Nanobody edits against an Actinocrinis STAS domain

An arginine stands out on one helix of the target, a STAS domain-containing protein from Actinocrinis sp., placing a positive charge next to a pair of leucines. The site spans this helix, a second helical stretch and the loop after it. All structures and outcomes here were predicted by computation, and none was measured.

Target sequence: MERFEVGVGPAEEGDRVVTVRGELDLAAADQLWETIEPLLLPGTLVVLDGMDMTFLDSSGLRVLLQAHKRAESEGAVFRIVAPQQAVQRVLDLAGAAGYLQMRDDVPSALAG

Starting nanobody (VHH): EVQLVESGGGLVQAGGSLRLSCVASGISISLDAMAWYRQPPGNERDWVATIVDDITLYADSVKGRFTVSRDNAKNTLYLQMNSLEPEDTATYYCWDGDPEIWGQGTLVTVSS

The predicted pose of the binder on its target:
């Protein structure tokens, strides 16, 4: 029954991992943004661990694009792991996959 | 039922300008990711531009020449195309975030 969950991992030398499970849609968008925005600080890396993110729509895409844009303006880095096919399809069709910093898994996202 | 209707295509000389429109019905475009694609003759559909909220993204081949925008009151997406080149010849389609919904397209032919 749970449509969306978000968690923040422990801070490790300027790196933060935000874990997202379920559907990133209109209902979830504000919660995700409120979680990510304060973490986008100069010199930090924030990784969205979306291994279990199962759905993405336009509202979710807006949050991912906002987080990337904010990271660039703040001197932070925002990277995304989102391997599920339904999510990749939306990112590809919107032309966002080349704009966002996508990585195949969390270790890769942390390494650069 | 969602419908997307493109218009504004035609024959234009290289260096010219053209504005395409996509009128949407059955949805409100104000919060959705909207995109333009183009399909050159005999080739696959290529992404051109995306607008989500106030964020705009462009393919490298059109950046600086094309501008995507929308008029929420008319539920209409626009693509302003300047400095057109023969390589821009294609059928142009709009897309509303649903991978199964496409308009009929509008043909742009750029002559040298």
């Amino acid at each position: 029954m749970e449509r969306f969950e978000v968690g923040v991992g422990p801070a490790e030398e300027g790196d933060r991992v935000v874990t997202v499970r379920g559907e990133l849609d209109l209902a979830a968008a504000d919660q995700l943004w409120e979680t990510i925005e304060p973490l986008l600080l100069p010199g930090t890396l924030v990784v969205l661990d979306g291994m279990d993110m199962t759905f993405l729509d336009s509202s979710g895409l807006r949050v991912l694009l906002q987080a990337h844009k904010r990271a660039e303006s703040e001197g932070a880095v925002f990277r995304i792991v989102a391997p599920q096919q339904a999510v990749q399809r939306v990112l590809d069709l919107a032309g966002a996959a080349g704009y966002l910093q996508m990585r195949d898994d969390v270790p890769s996202a942390l390494a650069g | 039922e969602v419908q997307l209707v493109e218009s504004g295509g035609g024959l234009v000389q290289a260096g010219g300008s053209l504005r395409l429109s996509c009128v949407a019905s059955g949805i409100s475009i104000s919060l959705d990711a909207m995109a333009w694609y183009r399909q050159p003759p005999g080739n696959e559909r290529d992404w051109v531009a995306t607008i989500v909220d106030d964020i705009t993204l462009y393919a490298d081949s059109v950046k600086g020449r094309f501008t995507v925008s929308r008029d929420n009151a008319k539920n209409t997406l626009y693509l302003q195309m300047n400095s057109l080149e023969p390589e821009d010849t294609a059928t142009y389609y709009c897309w509303d975030g649903d991978p199964e919904i496409w308009g009929q397209g509008t043909l742009v032919t750029v002559s040298s």

Residues are numbered sequentially along each chain, not by an antibody scheme. Each mutant was built on and compared with the reference, meaning the best design up to that point, beginning with the starting nanobody.

1. T50N changed binder Thr50 in CDR2, which lay against target Ala94 and hydrogen-bonded to its backbone. The edit was computed to be strongly unfavorable. No reliable binding pose emerged for the mutant. Asparagine can also donate a hydrogen bond, but its longer, flat amide may not fit where threonine's hydroxyl did.

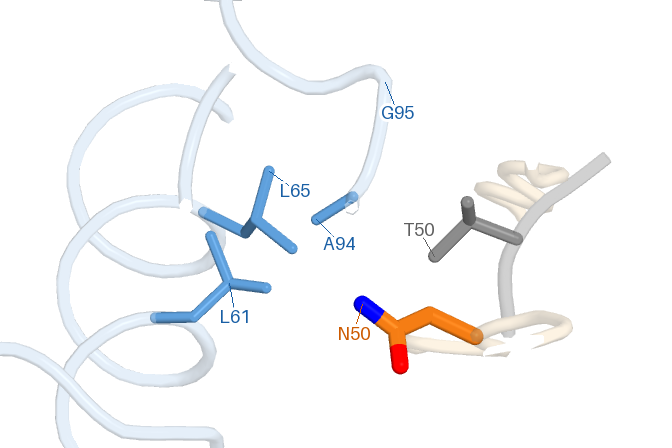
T50N beside target Leu61, Leu65, Ala94 and Gly95, with the old side chain gray, the new one orange and the target's residues blue. These views use one predicted model apiece and draw its polar contacts as dashes; a bond that most other predictions lack is treated as absent in the text.

2. V52N and D54Q were made together in CDR2. Binder Val52 had rested on target Arg62 and Leu65, while binder Asp54 only grazed target Lys69. The pair was expected to reduce affinity. Asn52 hardly reached valine's partners, and Gln54 met target Gln66 and made a backbone hydrogen bond with Lys69. Binder Ala33 lost its backbone hydrogen bond to target Ser58, and binder Leu57 left target Ala96. Poorer nonpolar packing or the lost charge near Lys69 could be responsible, but the edits were not separated.

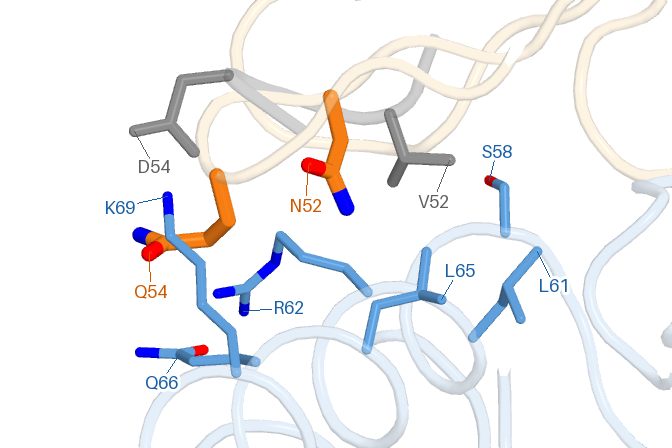
V52N and D54Q with target Ser58, Leu61, Arg62, Leu65, Gln66 and Lys69.

3. L31K put a positive charge in CDR1, where binder Leu31 brushed target Ser58 and Arg62. Predicted affinity stayed about the same, and the edit was not kept. Lys31 remained in faint contact with Arg62, probably too peripheral for the like charges to matter much.

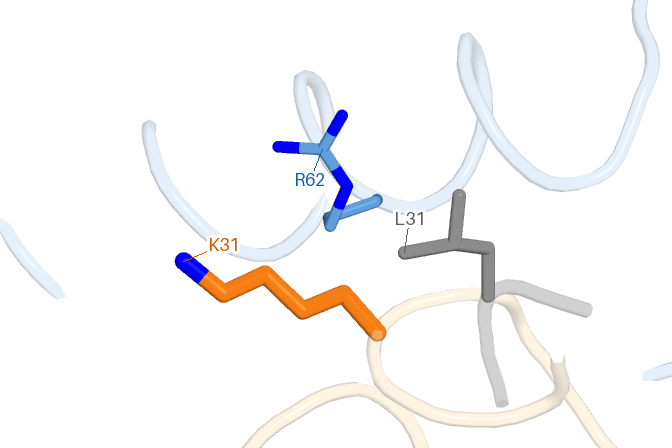
L31K near target Arg62.

4. D53E lengthened binder Asp53, a CDR2 residue lying against target Arg62. The edit was computed to be neutral and was left behind. Glu53 kept that contact and added a salt bridge to Arg62 and a hydrogen bond to target Gln66. Such exposed polar bonds may barely repay the cost of displacing water and ordering a longer side chain.

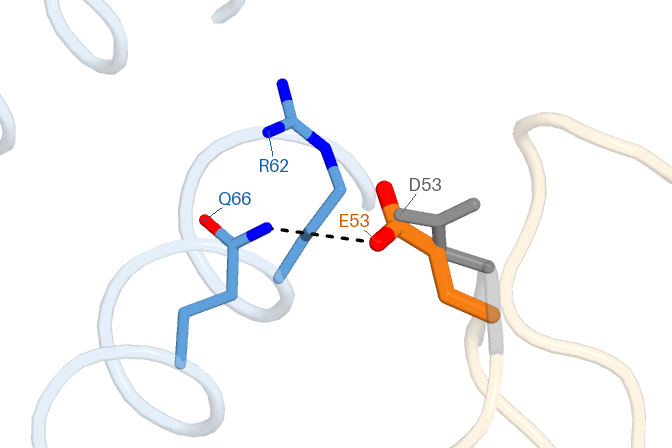
D53E with target Arg62 and Gln66.

5. W95G removed the side chain of binder Trp95 in CDR3, which had covered target Leu93 and Ala94. This was expected to enhance affinity, and the mutant became the reference. Gly95 made no lasting contact with the target, so the contacts do not explain the gain. The bulky ring may have hindered the fit of its neighbors.

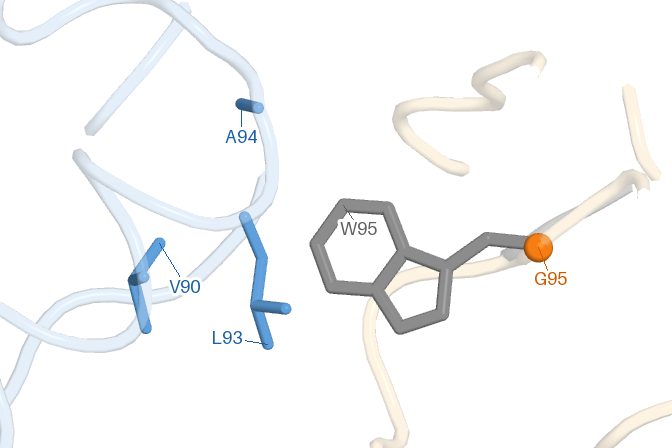
W95G with target Val90, Leu93 and Ala94.

6. D53N neutralized binder Asp53, which in the new reference touched target Arg62 only lightly. The computed effect was unfavorable. Asn53 settled against Arg62 and binder Asp32 gained a hydrogen bond to target Ser58, but the Ala33 bond to Ser58 disappeared, as did the packing of binder Val52 on target Leu65. Since glutamate had been tolerated, a negative charge near Arg62 seemed to matter more than side-chain length.

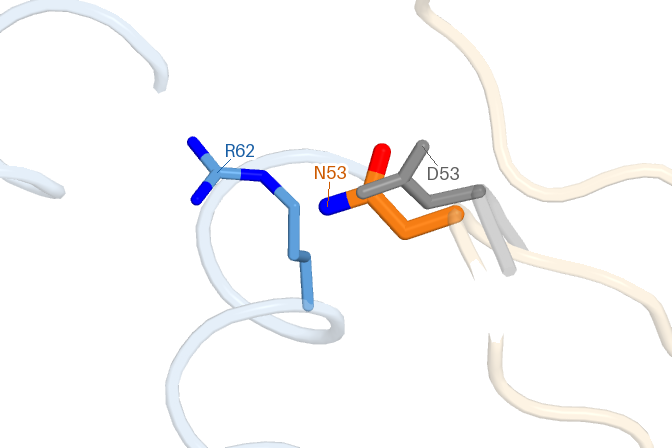
D53N beside target Arg62.

7. D32T replaced binder Asp32 in CDR1, which skimmed target Ser58. No real change in affinity was expected, and the reference stood. Thr32 sat more closely on Ser58. Binder Leu31 gained a backbone hydrogen bond with target Ser59 and binder Asp53 a hydrogen bond with target Gln66, while binder Leu57 lost target Ala96. These shifts may have offset one another.

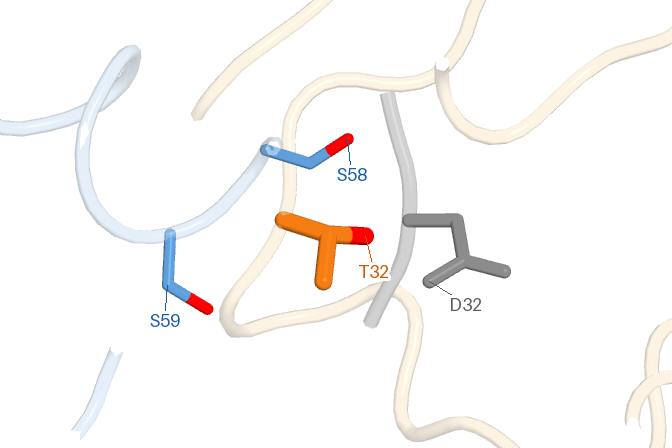
D32T with target Ser58 and Ser59.

8. V52W put a large aromatic ring in place of binder Val52, which sat on target Arg62 and Leu65. A large reduction in affinity was predicted. Trp52 touched both residues and reached target Gln66 too, but binder Ala33 lost its backbone bond to target Ser58. The ring probably held the nanobody away from the helix, so broader contact at one position came with a poorer fit overall.

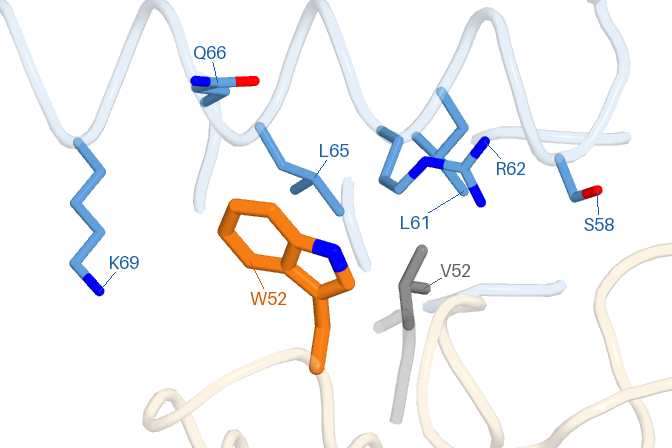
V52W with target Ser58, Leu61, Arg62, Leu65, Gln66 and Lys69.

9. V52E introduced an acid at the same binder position, where valine met target Arg62 and Leu65. This edit was computed to be highly unfavorable. Glu52 kept both contacts and formed a salt bridge with Arg62, and binder Ile55 gained contact with target Gln66. However, binder Ala33 lost its bond to target Ser58, Thr50 its packing on target Ala94, and Leu57 its packing on target Ala96. A longer, charged side chain beside Leu65 likely disturbed more than the salt bridge could repay.

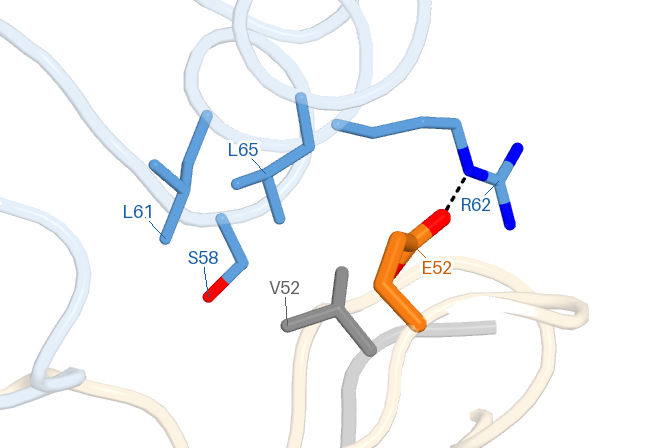
V52E with target Ser58, Leu61, Arg62 and Leu65.

10. L57E placed a charge at binder Leu57 in CDR2, which nestled against Ala96 and Tyr99 of the target loop. Affinity was expected to fall sharply. The mutant could not be placed on the target with confidence. Alanine and a tyrosine ring offer a largely nonpolar surface, where a carboxylate would probably lose water with little in return.

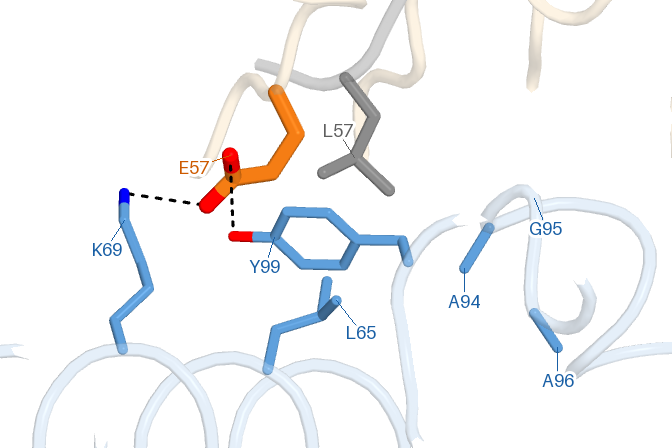
L57E with target Leu65, Lys69, Ala94, Gly95, Ala96 and Tyr99.

11. T50I exchanged the hydroxyl of binder Thr50 for an ethyl group, at the position that touched target Ala94 and bonded to its backbone. The result was computed to be very unfavorable, and no dependable pose was found. Isoleucine keeps threonine's branched shape but is larger and has no side-chain donor. Together with T50N, this suggested a need for both small size and a well-placed hydroxyl.

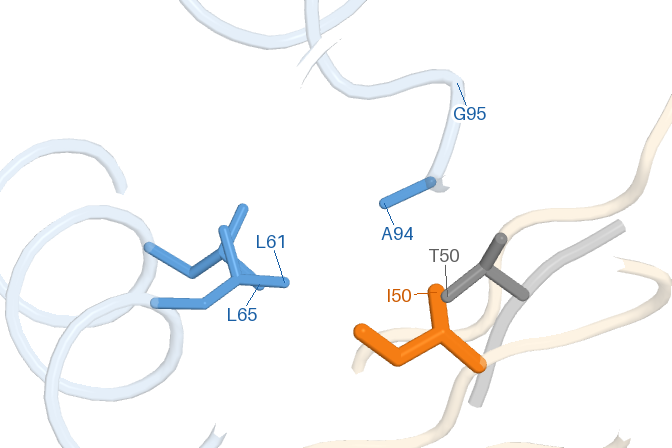
T50I with target Leu61, Leu65, Ala94 and Gly95.

12. L31D in CDR1 was combined with E100D in CDR3. Binder Leu31 had only glanced off target Arg62, and binder Glu100 had no persistent target contact. The combination was computed to be favorable, and both edits entered the reference. Neither aspartate held a steady contact, leaving the gain without a direct explanation. Longer-range attraction between Asp31 and Arg62 was possible, though lysine there had cost nothing apparent, and neither edit could be credited alone.

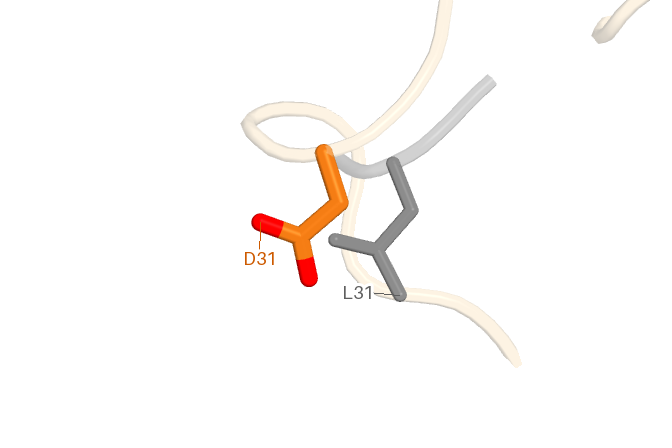
L31D, with no target residue near enough to be drawn.

13. V52L and I55S altered two nonpolar CDR2 residues. Binder Val52 had lain on target Arg62 and Leu65, and binder Ile55 on target Leu65 and Lys69. Together the edits were expected to reduce affinity greatly. The binding pose became uncertain. Leucine may have crowded position 52, or serine may have left Leu65 and the hydrocarbon stem of Lys69 uncovered; the mutant could not distinguish these causes.

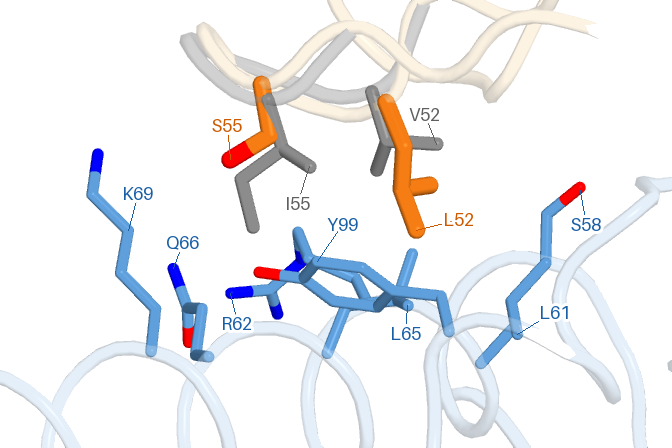
V52L and I55S laid onto the earlier design's pose, with target Ser58, Leu61, Arg62, Leu65, Gln66, Lys69 and Tyr99.

14. S28D in CDR1 was paired with G95W, which restored the CDR3 tryptophan. Neither binder Ser28 nor Gly95 had been in steady contact with the target. The mutant was computed to be unfavorable. Asp28 stayed clear of the target, while Trp95 again covered target Leu93 and Ala94. The tryptophan was the likelier cause, because removing it alone had been favorable in mutant 5.

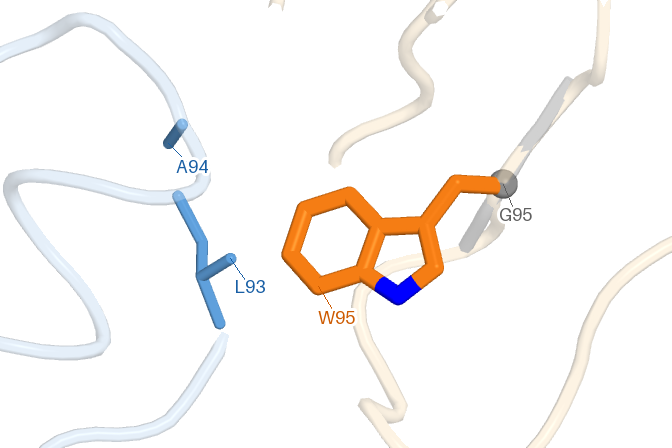
G95W with target Leu93 and Ala94.

15. G97I added a branched nonpolar side chain at binder Gly97 in CDR3, which had just skirted target Leu93. The edit was expected to enhance affinity and was carried forward. Ile97 packed against target Ala94. It plausibly covered part of the surface that Trp95 had once touched, with less bulk and from a better angle, and it may also have stiffened the loop.

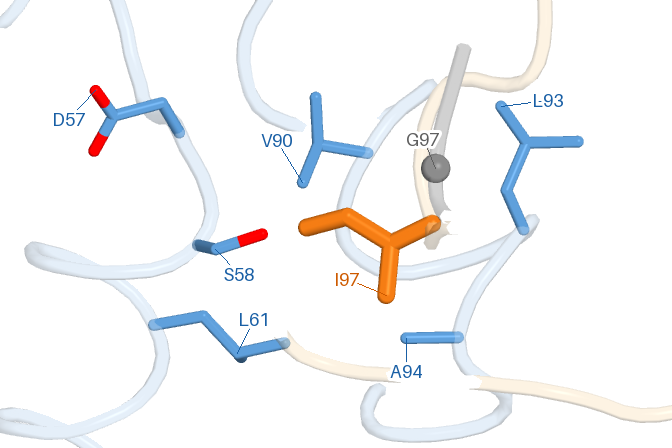
G97I with target Asp57, Ser58, Leu61, Val90, Leu93 and Ala94.

16. T50K brought a long, positive side chain to binder Thr50, still packed on target Ala94 and bonded to its backbone. The calculation marked this as strongly unfavorable. No trustworthy pose was obtained. An amide, a hydrocarbon and an amine had now all fared badly here, consistent with a tight space suited to threonine's size and hydroxyl.

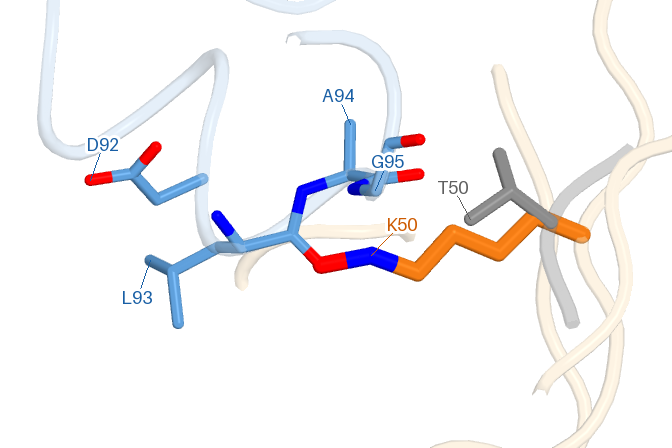
T50K with target Asp92, Leu93, Ala94 and Gly95.

17. S28D was made alone, at a binder CDR1 serine with no sustained target contact. Its computed effect was negligible, and it was not retained. Asp28 likewise stayed off the target. Although the reference had since gained Ile97, this supported tryptophan as the source of the loss in mutant 14.

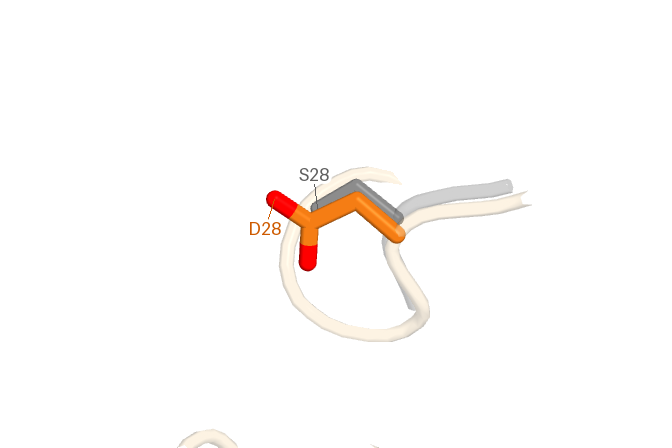
S28D, with no target residue within drawing range.

The best design overall was mutant 15, carrying L31D, W95G, G97I and E100D. Its predicted affinity was far better than that of the start, and its interface was modelled with confidence.

Final sequence: EVQLVESGGGLVQAGGSLRLSCVASGISISDDAMAWYRQPPGNERDWVATIVDDITLYADSVKGRFTVSRDNAKNTLYLQMNSLEPEDTATYYCGDIDPDIWGQGTLVTVSS

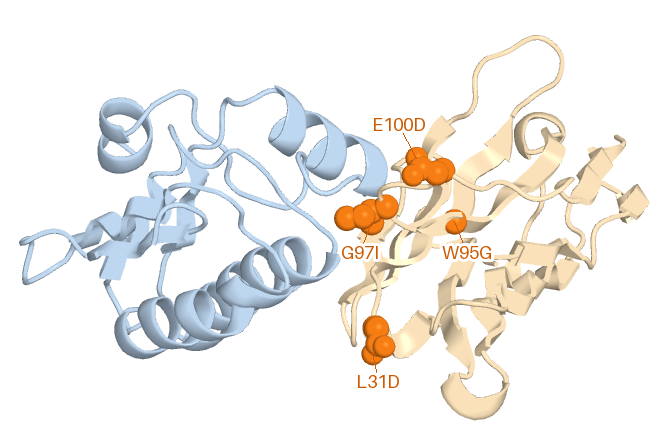
The whole final complex, with the target pale blue, the binder pale orange and side chains that differ from the start as orange spheres.

Against this target, the predictions favored a close fit around its Leu93, Ala94 and Gly95. In the final model, binder Thr50 and framework Trp47 both packed on Ala94 and hydrogen-bonded to its backbone, and framework Tyr37 bonded to the backbone of Leu93. The framework residues were never varied, but position 50 accepted no replacement tried for threonine. In CDR3, the preferred arrangement was glycine at 95 and isoleucine at 97, reaching Ala94.

Elsewhere the predictions favored nonpolar binder side chains of modest size: Val52 on target Arg62 and Leu65, Leu57 on target Ala96 and Tyr99, and probably Ile55 on target Leu65 and Lys69. Acids suited the neighboring positions, with binder Asp53 forming a salt bridge to Arg62 and a hydrogen bond to Gln66, and binder Asp54 a salt bridge to Lys69. Binder Asp31 and Ala33 added backbone hydrogen bonds with target Arg62 and Ser58. The changes to avoid were larger side chains at binder position 50, tryptophan at 52 or 95, glutamate at 52 or 57, and loss of the charge at 53, even where the new residue made additional contacts.